The starting design is a 120-residue nanobody directed at a bacterial PqqA binding protein. It has no well-defined seat on the target: the model cannot place it with any certainty. All structures and binding effects here come from prediction, not from measurement.

Target sequence: MAALTTQTIVRLTPTYRLQWEPVQNAYVLLYPEGMVTLNATAGEILTRCDGMHRVAEIIADLQRLYPETDAATHLSADVLEFMEIARNEGWLRTV

Starting nanobody: QVQLQESGGGLVQPGGSLRLSCTASESFLFIDYMGWYRQISGKERELVARIKTMAGSTDYSDSVKGRFTITRDNTKNTVYLQMNSLKRGDTAVYYCNALKSLYGPPEDIWGQGTQVTVSS

Computed backbone of the complex, before any changes:
């Protein structure tokens, strides 16, 4: 299975729904047999995985969300690492 | 695994100041909170101060409000605790803590601890 790159397009696997839970103040990932609670950043990443944007575009959007950091040098690697985890869990797939 | 590098601490007279620092080995993007807990001799570990690493909001225990300030530098993956107007009751081992929760149950990561002693 080829590694994800900043040029890859990803989407949430159709059996999963991403939802904001106001009571929990958190994103949750719903599937037929359960749910996964996500940290805020994981949720912001997955909400942008729509099958229409390259990872590079998602990273640029996240940089605007967190503008006070000079984390651009590490942000690509961190996002790709999370996306690899999510793909291994079956939450994401490549387009 | 996230690793925490602590520095600061030491001996100070009442009324003095110290600054603690703690650096995470990973980006703050995947860490929910960082901060300090302390263990006063004979007591359980208690929250001192914490900061949401990306959002910047802070929580302080009542015993340190107005005297301690937690700040962050996301470019260095580092948080700082400025401890002013120190009292003998602040004497404790201070543990840096990171709460990492990429998904599923949150995981606490702890530093080795830094002694702060307030004594004349």
């Amino acid at each position: 299975m080829a590694a994800l790159t900043t040029q890859t397009i990803v989407r949430l696997t159709p059996t999963y729904r991403l939802q904001w839970e106001p009571v929990q103040n958190a994103y949750v990932l719903l599937y037929p047999e359960g749910m996964v609670t996500l940290n805020a950043t994981a949720g912001e990443i997955l909400t942008r995985c729509d099958g229409m944007h390259r990872v590079a575009e998602i990273i640029a959007d996240l940089q605007r969300l967190y503008p006070e950091t000079d984390a651009a040098t590490h942000l690509s690697a961190d996002v790709l690492e999370f996306m690899e985890i999510a793909r291994n869990e079956g939450w994401l797939r490549t387009v | 695994q996230v690793q925490l590098q602590e520095s600061g601490g030491g001996l100070v007279q009442p009324g003095g100041s110290l600054r603690l620092s703690c650096t995470a080995s990973e980006s703050f993007l995947f860490i929910d909170y960082m901060g300090w807990y302390r263990q006063i001799s004979g007591k359980e570990r208690e929250l001192v101060a914490r900061i949401k690493t990306m959002a910047g909001s802070t929580d302080y225990s009542d015993s340190v409000k107005g005297r301690f300030t937690i700040t962050r530098d996301n470019t260095k993956n580092t948080v700082y605790l400025q401890m002013n107007s120190l009292k003998r009751g602040d004497t404790a081992v201070y543990y840096c803590n990171a709460l990492k929760s990429l998904y599923g149950p949150p995981e606490d990561i702890w530093g080795q601890g830094t002694q702060v002693t307030v004594s004349s």

Residues are numbered sequentially along each chain, not by an antibody scheme. Every swap is in the nanobody and is made on the current lead, the best design so far.

## Design 1: L29I, F30Y and D32Y

By the model's reckoning, the L29I, F30Y and D32Y variant is a weaker binder than the starting design. These CDR1 swaps move a branch point, add a hydroxyl and replace an acid with an aromatic ring. Neither design docks reliably, so contacts cannot explain the loss, and the start remains the current lead.

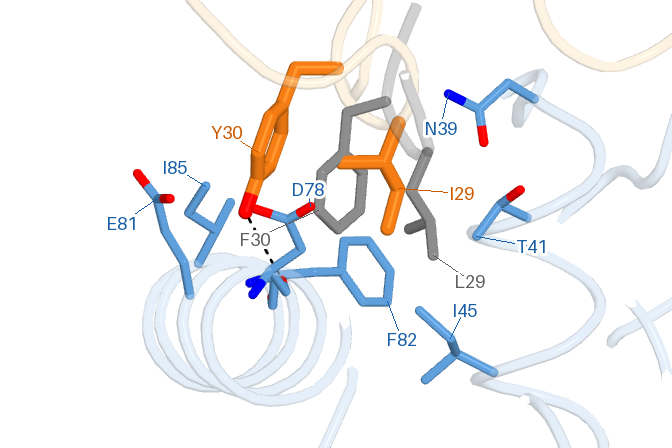
L29I and F30Y with target T41, I45, D78 and F82, showing old side chains in gray, new ones in orange and target residues in blue. Here and below, any dashes link polar atoms that lie close in one sampled model; some don't hold up in repeat predictions, and the text doesn't count them.

## Design 2: F30Y

F30Y alone leaves predicted binding essentially unchanged. It does yield a placement in which the CDR1 tyrosine hydrogen-bonds to target E81 and rests against E81 and I85. Those contacts bring no clear advantage, and the swap is not kept.

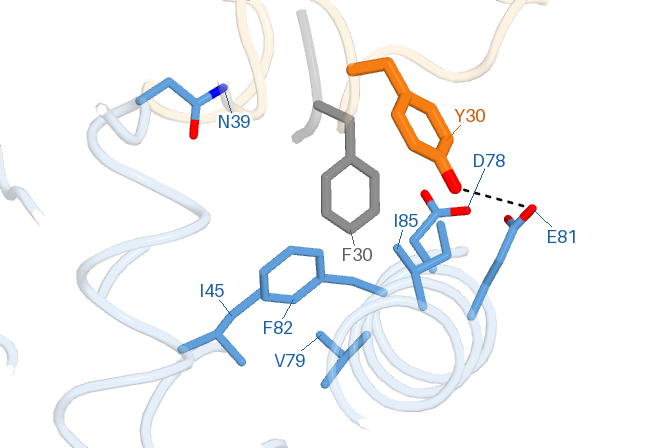
F30Y with target residues including E81, F82 and I85.

## Design 3: F30D

F30D is worth a look because it is predicted to impair binding. The pose stays unresolved, and the swap is dropped. Since tyrosine is tolerated here and a small acid is not, position 30 may need a large ring.

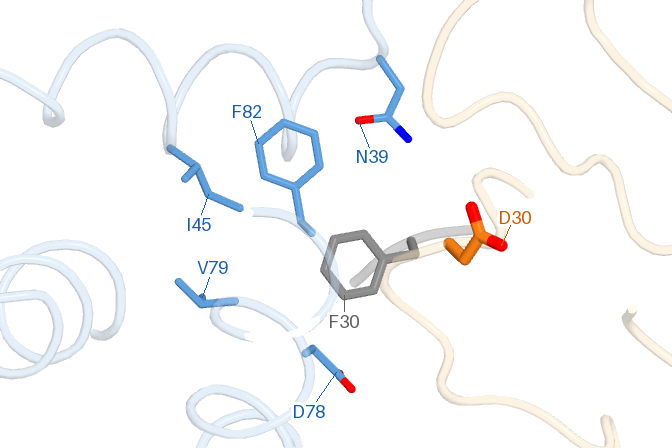
F30D with target I45, D78, V79 and F82.

## Design 4: L29D

The L29D variant is modelled as a weaker binder than the current lead and is set aside. It trades a greasy CDR1 side chain for a charge that would be costly to bury, though no dependable pose confirms that explanation.

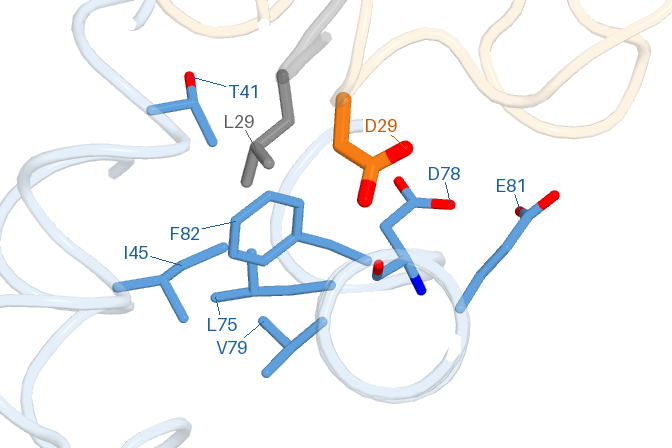
L29D with target residues including T41, L75 and D78.

## Design 5: S101Q

S101Q leaves computed binding about where it was. Lengthening this polar CDR3 side chain does not settle the nanobody on the target, and serine stays.

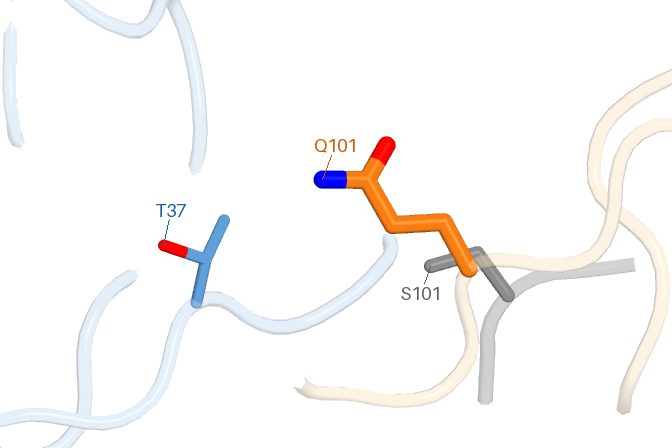
S101Q with target T37.

## Design 6: L29Q

L29Q deserves a note because it lowers predicted binding. Placement is still uncertain, and leucine stays. With neutral glutamine losing as aspartate does, the likely common problem is the loss of leucine's hydrophobic side chain, rather than charge alone.

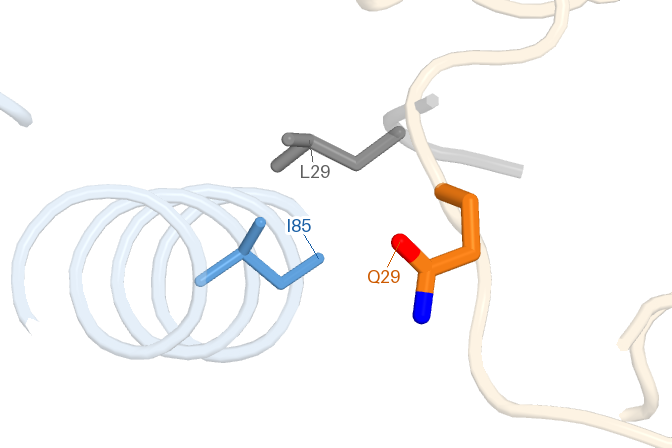
L29Q with target I85, the old binder laid onto the new pose.

## Design 7: F30I, S101N and Y103H

In the model, the F30I, S101N and Y103H variant binds more weakly than the current lead. CDR1 loses an aromatic ring, while CDR3 gains an amide and a smaller, more polar ring. No trustworthy pose separates their effects, and none is kept.

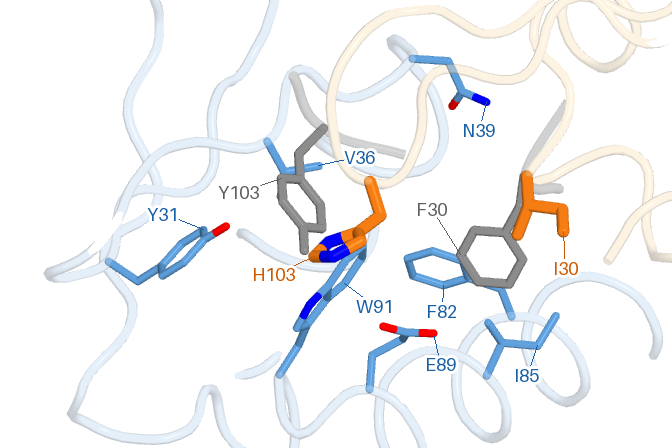
Y103H and F30I with target V36, F82, I85 and W91, the old binder laid onto the new pose.

## Design 8: D32Y

D32Y weakens predicted binding and is discarded. There are no reliable contacts to say why, but simply removing this CDR1 acid is evidently not enough when a bulky ring takes its place.

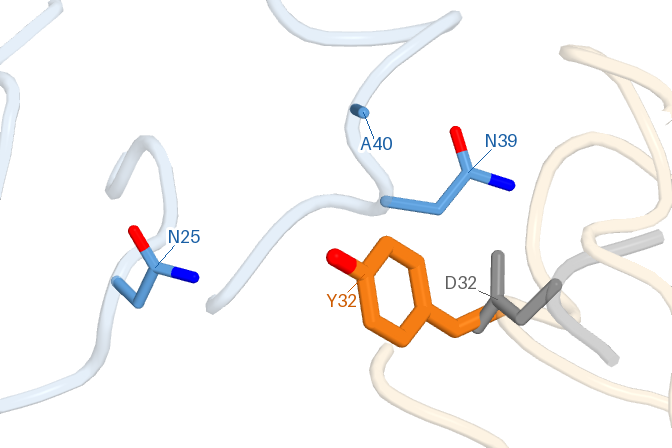
D32Y with target N25, N39 and A40.

## Design 9: D32N, K52E and D108N

The combination of D32N, K52E and D108N merits attention because it improves predicted binding. It becomes the current lead, and the nanobody now has a defined seat. N32 in CDR1 touches and hydrogen-bonds to target N39, a natural pairing because amides both donate and accept hydrogen bonds. Neither E52 in CDR2 nor N108 in CDR3 holds a consistent target contact. They could still act through charge or loop shape, so the credit belongs to the set.

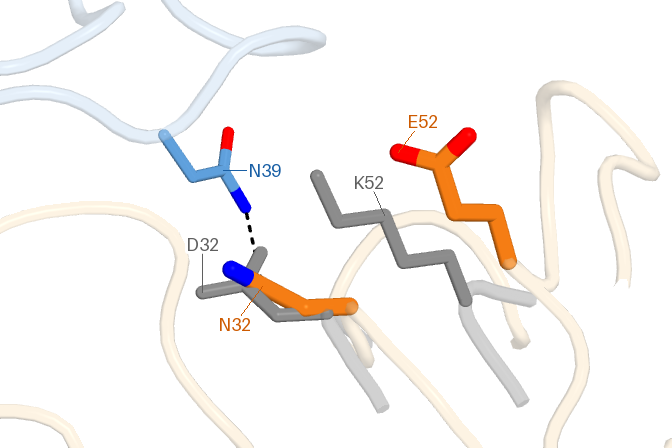
D32N and K52E with target N39.

## Design 10: L102Y

By the model's reckoning, the L102Y variant is a stronger binder than the current lead, and it takes over. In CDR3, leucine lies against target A42 and F82, whereas tyrosine lies against F82 and I85. Both make a main-chain hydrogen bond with target N39. The broader ring plausibly covers this hydrophobic helix face better.

The rest of the interface adjusts too. Binder S27 and L29 gain backbone hydrogen bonds to target D78 and T41, respectively. Packing is lost between binder L29 and target D78, binder F30 and target E81, and binder M54 and target T69. Binder E26 also moves near the like-charged target E81, so the gain is the net result of several changes.

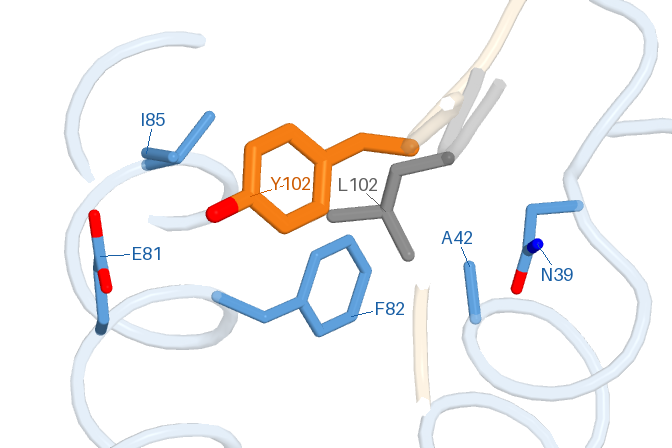
L102Y with target N39, A42, F82 and I85.

## Design 11: F30S, S101Y and Y102R

F30S, S101Y and Y102R together weaken predicted binding sharply, and the pose dissolves. In the current lead, which stays, F30 nestles among target T41, A42, I45, D78 and F82, while S101 makes a backbone hydrogen bond to target N39. Serine at 30 offers little surface, and arginine at 102 brings charge where tyrosine covers target F82 and I85. Either could be costly, as could the bulk at 101.

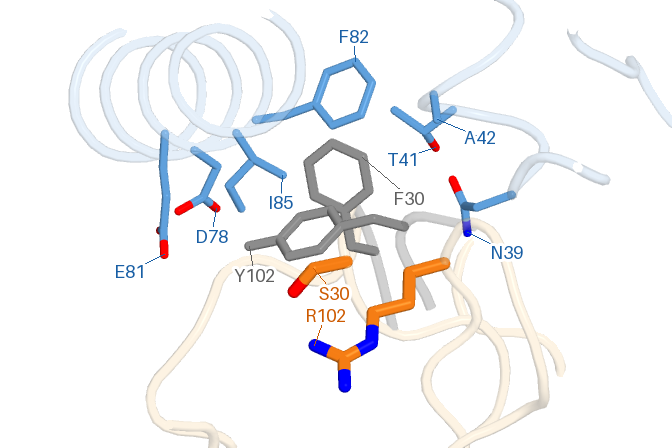
Y102R and F30S with target A42, F82 and I85, the variant laid onto the earlier design's pose.

## Design 12: F30Y

F30Y is worth a second look because, on this lead, it severely impairs predicted binding. The nanobody loses its defined placement, and the swap is rejected. The same change is neutral on the starting design, where the ring finds target E81 and I85. Now that F30 sits against target T41, A42, I45 and F82, there is probably no room or partner for an added hydroxyl.

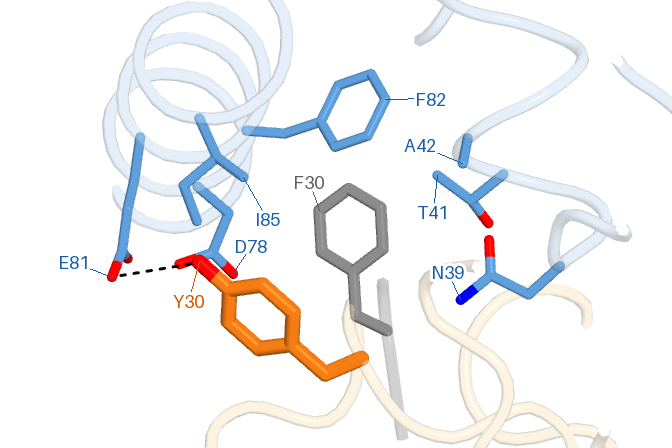
F30Y with target T41, A42, D78 and F82.

## Design 13: S27K

The S27K variant is computed to be a far weaker binder than the current lead and is dropped. S27 in CDR1 hydrogen-bonds to target D78 through both backbone and side chain, while the lysine variant has no stable placement. A positive charge near an acid looks attractive, but the short hydroxyl seems to supply a geometry that lysine cannot.

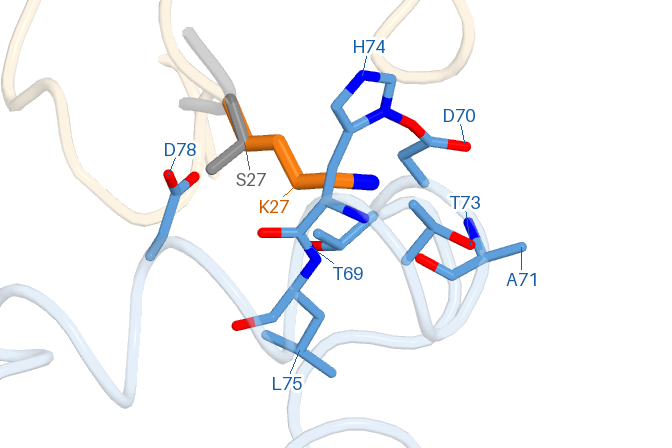
S27K with target H74, L75 and D78, the variant laid onto the earlier design's pose.

## Design 14: F30Y, Y102H and G104R

F30Y, Y102H and G104R greatly weaken modelled binding and are not kept. The swaps alter both rings that meet target F82, plus a CDR3 glycine whose backbone bonds to target T37, and no clear pose survives. F30Y alone causes a large loss on this lead, so the other two cannot be judged.

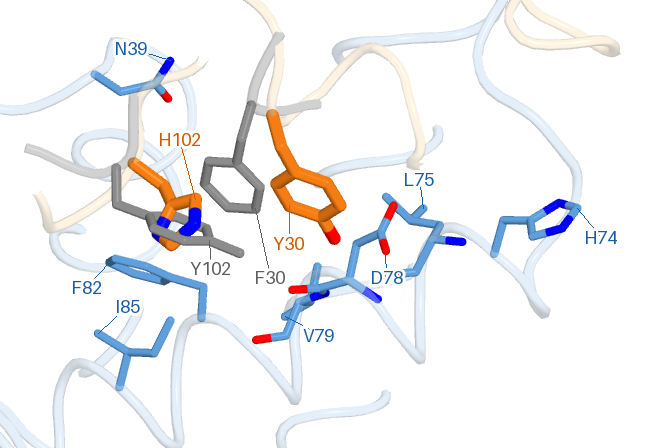
F30Y and Y102H with target N39, F82 and I85, the variant laid onto the earlier design's pose.

## Design 15: F30Y, N32D and S101T

The set F30Y, N32D and S101T is notable for a steep fall in predicted binding, and the current lead stands. Binder N32 and S101 both hydrogen-bond to target N39 beforehand, and the variant cannot be placed reliably. Restoring the acid at 32 may hurt, but F30Y again masks its companions.

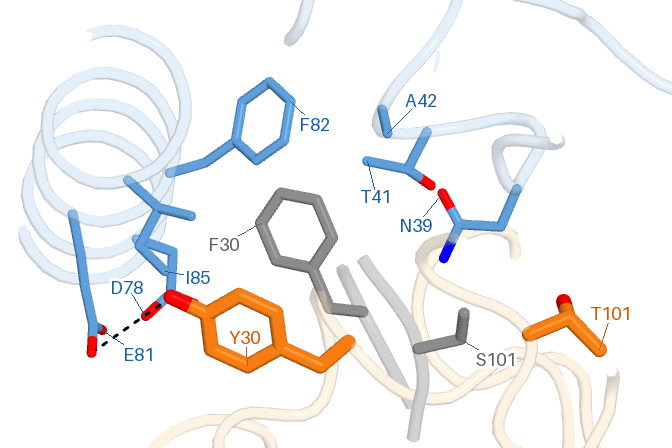
F30Y and S101T with target N39, T41, A42 and F82.

## Design 16: G104E

In the model, the G104E variant binds more strongly than the current lead and replaces it. The main-chain hydrogen bond to target T37 persists, and the new side chain packs against that same strand residue. No salt bridge appears, so the benefit probably comes from added contact or a less flexible CDR3.

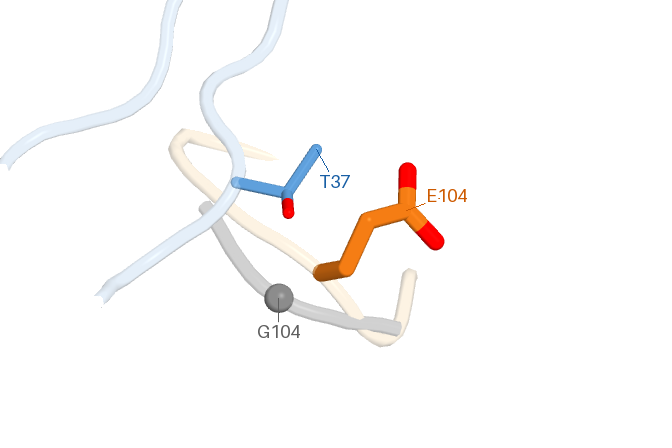
G104E with target T37.

## Design 17: Y103T

Y103T weakens predicted binding drastically and is rejected. The CDR3 tyrosine lies across target V36, L38 and W91, and with threonine the pose becomes uncertain. Threonine keeps a hydroxyl but is likely too short to cover this hydrophobic patch.

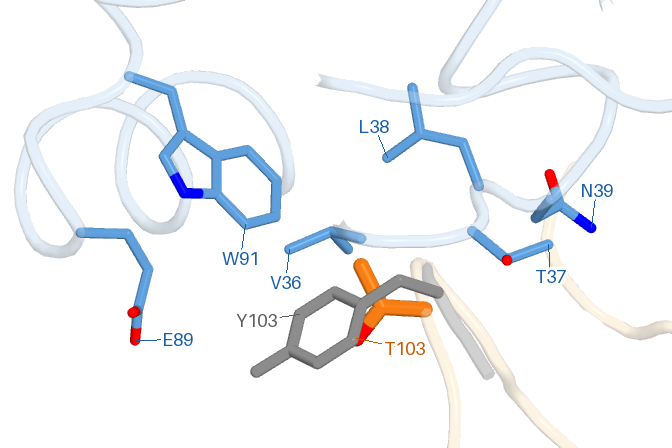
Y103T with target V36, L38 and W91.

## What the target favors

The best design is design 16, carrying D32N, K52E, L102Y, G104E and D108N. It is predicted to bind far better than the start, with moderate confidence in its interface.

Final nanobody: QVQLQESGGGLVQPGGSLRLSCTASESFLFINYMGWYRQISGKERELVARIETMAGSTDYSDSVKGRFTITRDNTKNTVYLQMNSLKRGDTAVYYCNALKSYYEPPENIWGQGTQVTVSS

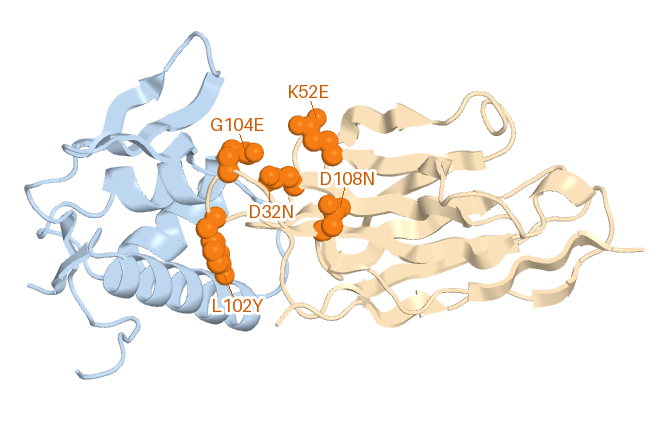
The final complex, with the target in pale blue, the binder in pale orange and side chains that differ from the start as orange spheres.

The predictions favor hydrophobic side chains on the target's helices and neighboring strand. Binder F30 fits against target T41, A42, I45 and F82, and binder L29 against T41, Y66 and L75. In CDR3, Y102 covers target F82 and I85, and Y103 covers target V36, L38 and W91.

Hydrogen bonds appear to hold these in register. CDR3 pairs its backbone with target T37 and N39, with glutamate preferred to glycine at 104. A small hydroxyl at 27 suits target D78, and an amide at 32 suits target N39, though that swap is never isolated. At the edge, binder M54 meets target Y66, and framework R72 and N74 meet target E68, the arginine through a salt bridge. These edge contacts are untested, as is relieving the possible repulsion between binder E26 and target D78 and E81.

The predictions argue against polar replacements at 29, lysine at 27, a bulky ring at 32 and shrinking the aromatics at 30 or 103. Once the interface is seated, they favor phenylalanine at 30 strongly, even over tyrosine.